An arginine on one of the target's helices marked the binding site, placing a long, positively charged side chain beside a run of hydrophobic residues and a β-strand. The target was a bacterial transcription regulator AsnC/Lrp ligand binding domain-containing protein, and the binder was a minibinder of 86 residues.

Target sequence: MEMREKILTFIEKNSRVDLKELAIMLGVGESAVANEMAAMEQEHIICGYHTLIDWEKTSLEKVNALIEVRVTPQRGRGFDSIAERIYNYPEVNAVYLISGGYDLLVTLEGKTLREVAQFVSDKLSPLESVLSTKTNFILKKYKDHGTIIAKPQEDERMLVS

Starting binder sequence: GLDELLEGSNIEVEISEDEDGEPSSYKLAAPSERNGNLPQSYYEISLSGIEYVPSPENPFTEEEKDSVYEILEEAFPIFAERILNQ

All structures and outcomes below were computed rather than measured, and real binding may differ. Each trial made one swap in the binder and was ranked against the parent, meaning the best design up to that point.

## Trial 1: p.Tyr69Glu

The swap p.Tyr69Glu produced no appreciable predicted change, and the parent was kept. Tyr69, on the binder's second helix, had rested against target Arg114, Ala117 and Gln118 and hydrogen-bonded to Ser121. Glutamate still reached Arg114 and Gln118, and made its hydrogen bond to Gln118 instead. Elsewhere, binder Asp66 lost its salt bridge to Arg114, while binder Ala80 settled against target Leu139. The aromatic ring seemed dispensable in this setting.

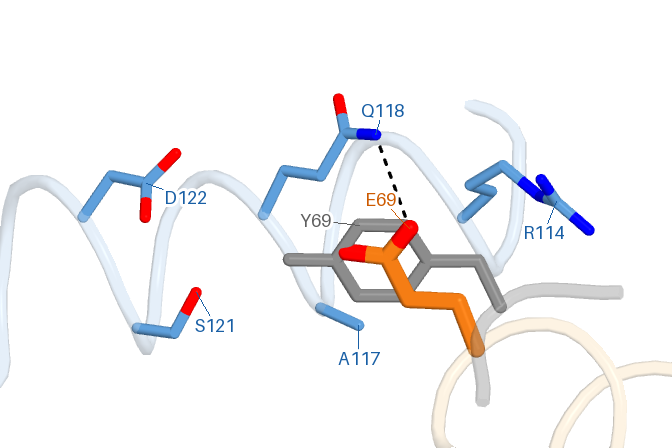
The p.Tyr69Glu swap, with the old side chain in gray, the new one in orange, and target Arg114, Ala117, Gln118, Ser121 and Asp122 in blue. Throughout, dashed lines are the polar contacts of just the one model drawn; the description keeps to bonds found in a majority of the models.

## Trial 2: p.Ala80Leu

The prediction stayed level with p.Ala80Leu, which was not retained. Further along the same binder helix, alanine had only grazed target Leu139, whereas leucine packed against it. The two leucines were chemically well matched, but their fuller contact brought no evident advantage.

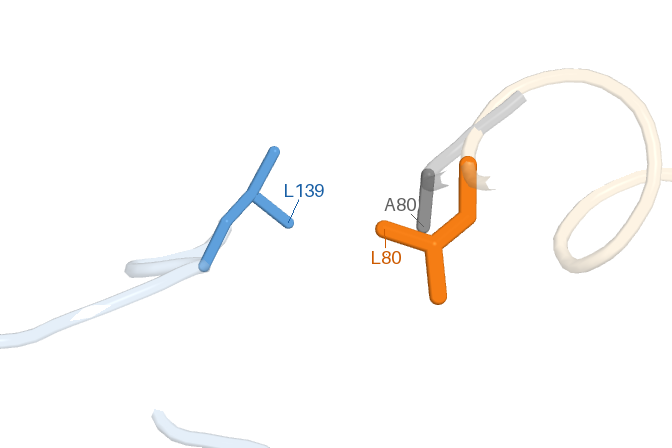
The p.Ala80Leu swap beside target Leu139.

## Trial 3: p.Glu73Asn

Neither a predicted gain nor a loss followed p.Glu73Asn, so the parent stood. Glu73, also on the second helix, had lain against target Leu113 and formed a salt bridge with Arg114. The shorter, uncharged asparagine gave up the bridge and scarcely reached Leu113, while binder Ala80 closed on target Leu139. Either the bridge contributed little or the new packing offset its removal.

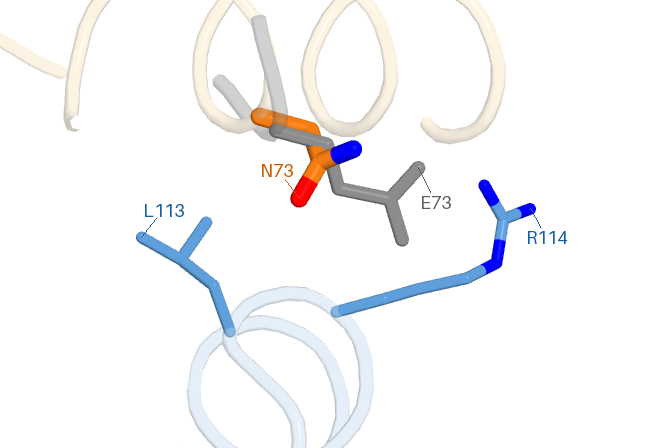
The p.Glu73Asn swap with target Leu113 and Arg114.

## Trial 4: p.Tyr69Leu

The p.Tyr69Leu variant was predicted to be on a par with the parent and was set aside. Leucine preserved the packing against target Arg114, Ala117 and Gln118, but had no hydroxyl to offer Ser121. As with glutamate, the bridge from binder Asp66 to Arg114 disappeared and binder Ala80 met target Leu139. Together, these variants suggested that the hydrogen bond to Ser121 was not essential.

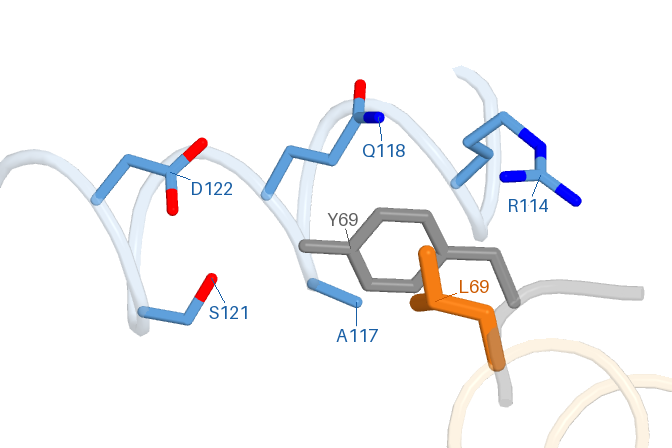
The p.Tyr69Leu swap facing target Arg114, Ala117, Gln118, Ser121 and Asp122.

## Trial 5: p.Leu72Phe

Introducing p.Leu72Phe left the prediction essentially unchanged, and leucine stayed. From the second helix, Leu72 had made only glancing contact with target Leu113 and Ala117. The larger phenylalanine lay firmly against Ala117, but covering so small a side chain may have buried too little extra surface to matter.

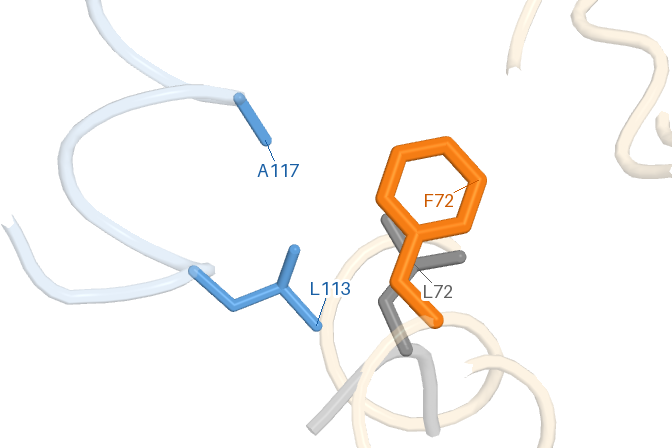
The p.Leu72Phe swap near target Leu113 and Ala117.

## Trial 6: p.Glu70Asp

The swap p.Glu70Asp gave a predicted gain and became part of the parent. Glu70, on the second helix, had hardly engaged target Arg114. Aspartate formed a salt bridge with it, joining binder Asp66 and Glu73 around the arginine. Since the charge was unchanged, geometry was the likely cause: a side chain shorter by one methylene may have held the carboxylate in a better position, with less flexibility to lose. Binder Ala80 also came against target Leu139, although that contact had appeared earlier without a gain.

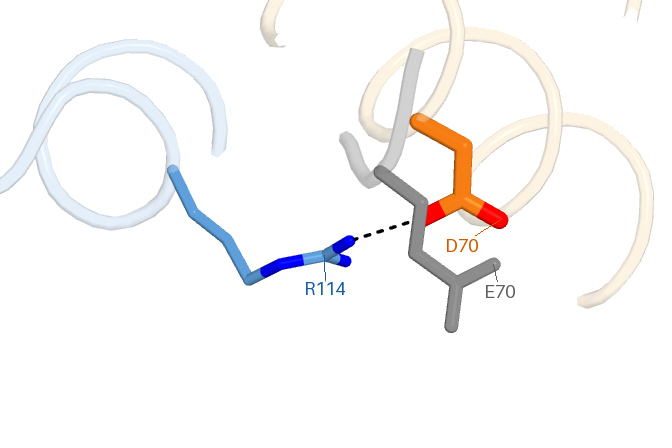
The p.Glu70Asp swap next to target Arg114.

## Trial 7: p.Val53Asn

In the prediction, p.Val53Asn was neutral, and it was not carried forward. Valine and asparagine alike only brushed target Ser132 from the binder's fourth strand. Such a marginal role would explain why exchanging a hydrophobic side chain for a polar one mattered so little.

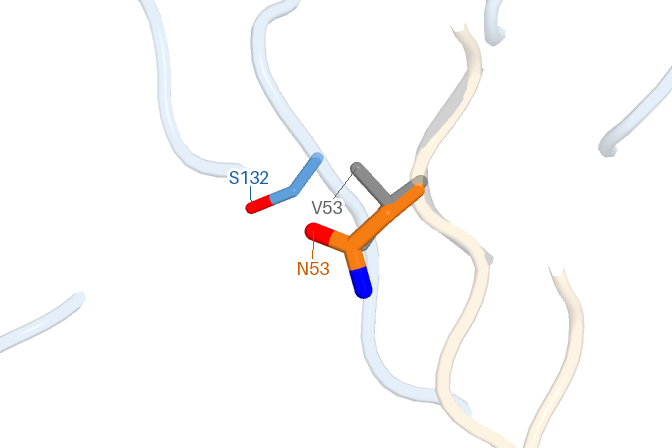
The p.Val53Asn swap alongside target Ser132.

## Trial 8: p.Ala80Leu with Asp70

On the parent carrying Asp70, p.Ala80Leu again made no real predicted difference and was dropped. Alanine by now packed against target Leu139, and leucine did the same, but binder Phe76 and Ile83 lost their contact with that residue. Binder Tyr43 meanwhile gained a hydrogen bond to the backbone of target Ala117. The larger side chain appeared to take over surface that its neighbours had already covered.

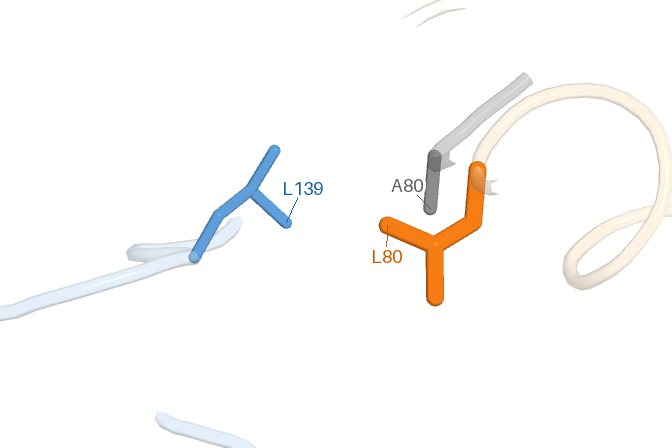
The p.Ala80Leu swap shown with target Leu139.

## Trial 9: p.Ile50Arg

A large predicted loss came with p.Ile50Arg, which was rejected. Ile50, on the binder's fourth strand, had paired backbone to backbone with target Thr135 and laid its side chain against Phe137. The arginine variant could not be placed on the target with confidence, so its contacts were unknown. A long, charged side chain was plausibly hard to accommodate where a compact hydrophobic one had met the aromatic ring.

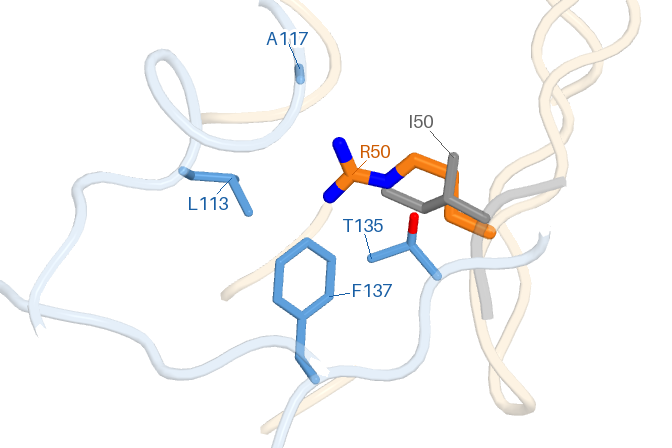
The p.Ile50Arg swap with target Leu113, Ala117, Thr135 and Phe137.

## Trial 10: p.Glu73Ile

With p.Glu73Ile the prediction held steady, leaving the parent in place. Isoleucine kept the packing that glutamate had made against target Leu113 and Arg114, but could not form the salt bridge. As the asparagine variant had also suggested, a charge at binder position 73 seemed optional, perhaps because other acidic residues lay within reach of the arginine.

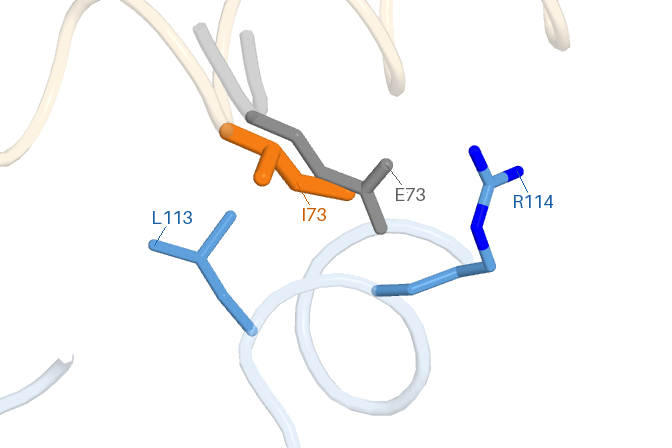
The p.Glu73Ile swap beside target Leu113 and Arg114.

## Trial 11: p.Phe76His

A predicted gain followed p.Phe76His, and this variant became the parent. Phe76, on the second helix, had contacted target Leu113, Phe137 and Leu139. Histidine kept Leu113 and Phe137 but released Leu139, and binder Glu73 no longer packed against Leu113. These contacts did not explain the gain. A smaller, more polar ring might have suited a partly exposed position, but that remained conjecture.

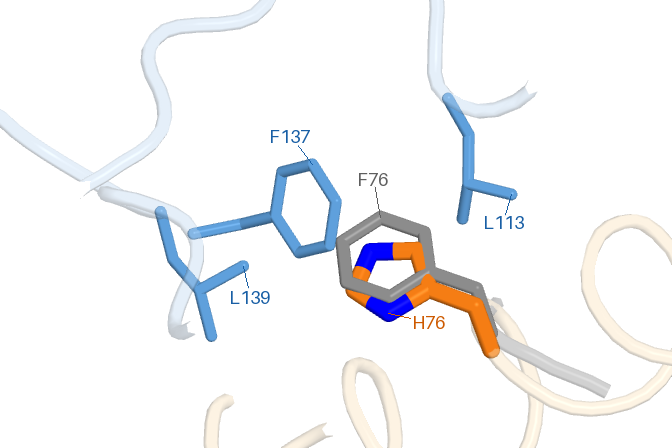
The p.Phe76His swap among target Leu113, Phe137 and Leu139.

## Trial 12: p.Tyr43Trp

The p.Tyr43Trp variant showed a predicted gain and replaced the parent. On the binder's third strand, tyrosine had only skimmed target Ala117 and Ser121, whereas tryptophan packed against Ala117 and Val120. The broader indole ring probably covered this nonpolar patch of the target helix more completely. Binder Ser48 also acquired a backbone hydrogen bond to target Lys134, while binder Tyr52 lost its packing against Ser121, so the effect may not have been purely local.

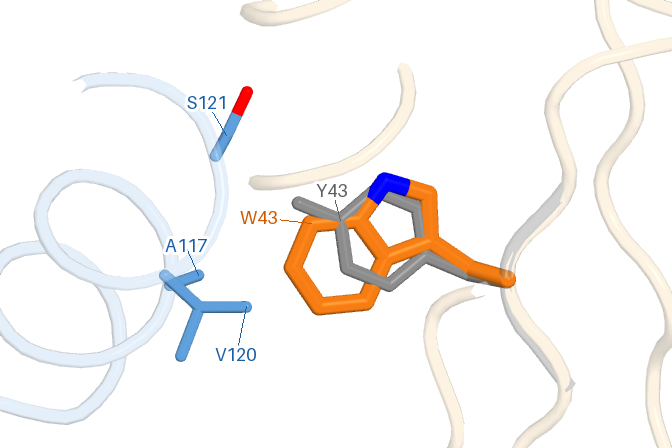
The p.Tyr43Trp swap opposite target Ala117, Val120 and Ser121.

## Trial 13: p.Tyr69Thr

The swap p.Tyr69Thr led to a predicted loss and was discarded. Where tyrosine had spanned target Arg114, Ala117 and Gln118, threonine reached only Arg114. Binder Ser48 lost its bond to target Lys134 and binder Asp66 its bridge to Arg114, although binder Tyr52 regained target Ser121.

The broken bridge was unlikely to be the whole cause, since glutamate and leucine had broken it without penalty on an earlier parent. Both of those had kept contact with Gln118. Threonine was probably too short to do so, and its β-branched shape is also generally less favorable in a helix.

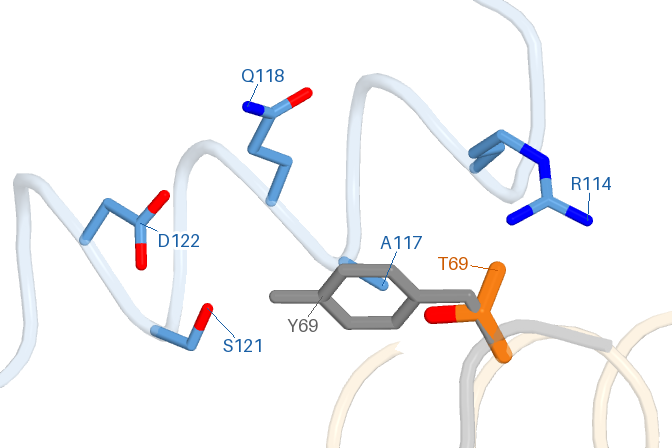
The p.Tyr69Thr swap with target Arg114, Ala117, Gln118, Ser121 and Asp122.

## Trial 14: p.Ile50Lys

For p.Ile50Lys the predicted loss was large, and isoleucine was retained. Lysine kept both the backbone pairing with target Thr135 and the contact with Phe137. On either side, however, binder Ser48 lost its hydrogen bond to target Asn136 and binder Pro54 left target Ser125, while binder Tyr52 picked up Ser121. Taken with the arginine result, this suggested that a long, positively charged side chain was costly at this hydrophobic spot, even when the strands still paired.

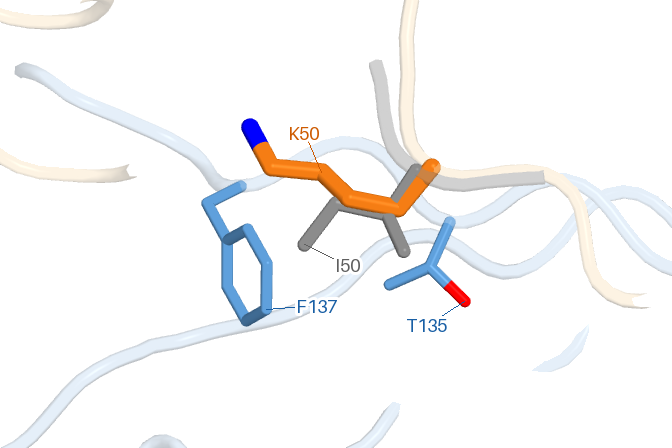
The p.Ile50Lys swap next to target Thr135 and Phe137.

## Trial 15: p.Ser48Glu

No predicted shift accompanied p.Ser48Glu, so serine remained. In this binder loop, glutamate made the same backbone hydrogen bonds to target Lys134 and Asn136 as serine had. Contacts made through the main chain can survive a change of side chain, which probably accounted for the tolerance.

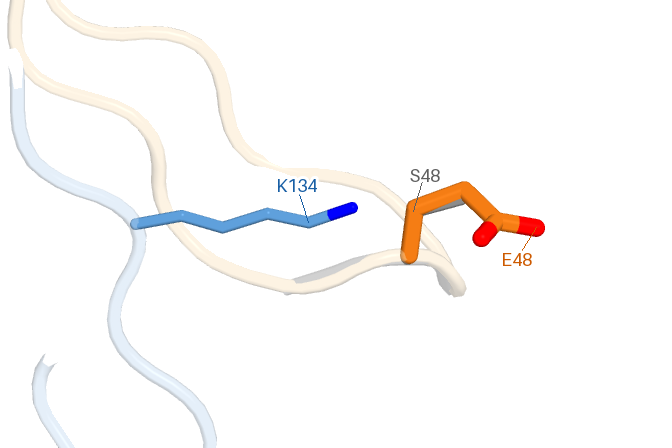
The p.Ser48Glu swap near target Lys134.

## Trial 16: p.Leu84Tyr

The p.Leu84Tyr variant roughly matched the parent in the prediction and was not adopted. Near the end of the second helix, tyrosine preserved leucine's packing against target Leu139 and added a hydrogen bond to its backbone. Binder Ser48, however, lost its bond to target Lys134. The changes may have cancelled, or the new bond may have offered little over bonding to water.

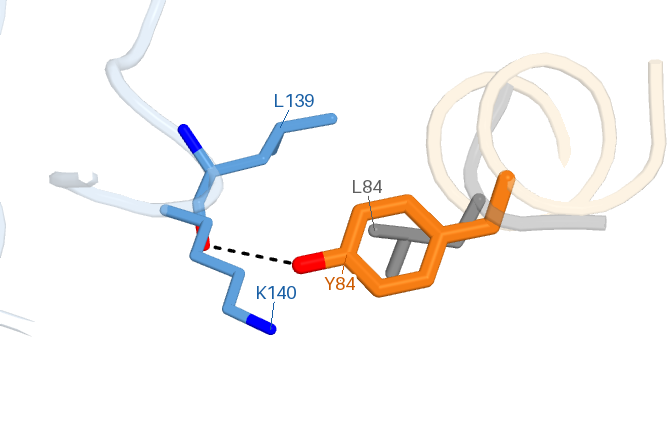
The p.Leu84Tyr swap beside target Leu139 and Lys140.

## The best design and the preferences of the site

The highest-ranked design carried p.Tyr43Trp + p.Glu70Asp + p.Phe76His, which together amounted to a large predicted gain over the start, with a confidently modelled interface.

Final binder sequence: GLDELLEGSNIEVEISEDEDGEPSSYKLAAPSERNGNLPQSYWEISLSGIEYVPSPENPFTEEEKDSVYDILEEAHPIFAERILNQ

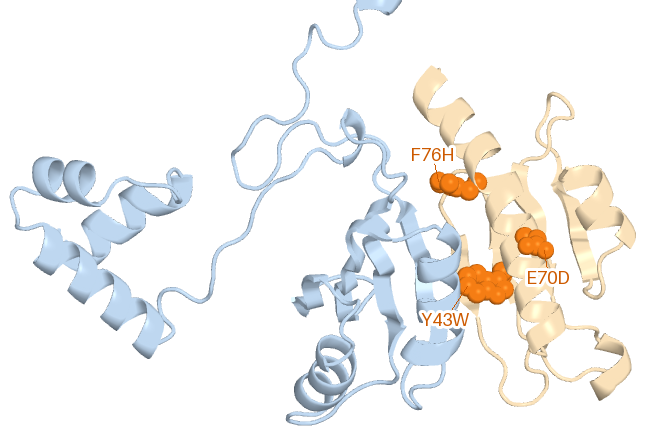
The whole final complex, with the target in pale blue, the binder in pale orange, and the side chains of p.Tyr43Trp + p.Glu70Asp + p.Phe76His as orange spheres.

The predictions favored a binder that paired with the target's strand while covering the neighbouring helix. Binder Ile50 and Tyr52 supplied the backbone pairing, with target Thr135 and Thr133 respectively, flanked by loop contacts from binder Ser48 and Pro54. Position 50 was the most sensitive of those tested, and the hydrophobic isoleucine against target Phe137 was strongly preferred to either basic residue.

Along the target helix, the predictions favored a large aromatic side chain at binder position 43, over Ala117 and Val120, and a short acidic one at position 70, facing Arg114. Position 69 accepted tyrosine, leucine or glutamate, all long enough to reach target Gln118. At position 76, histidine was preferred to phenylalanine against target Leu113 and Phe137, for reasons that stayed unclear. The salt bridge from binder Lys65 to target Asp122 persisted but was never tested.

The swaps to avoid, by these predictions, were a positive charge at binder position 50 and a short, branched threonine at position 69. Positions 48, 53 and 73 tolerated the alternatives tried, and extra bulk at 72, 80 or 84 brought no predicted gain, even where it added a contact.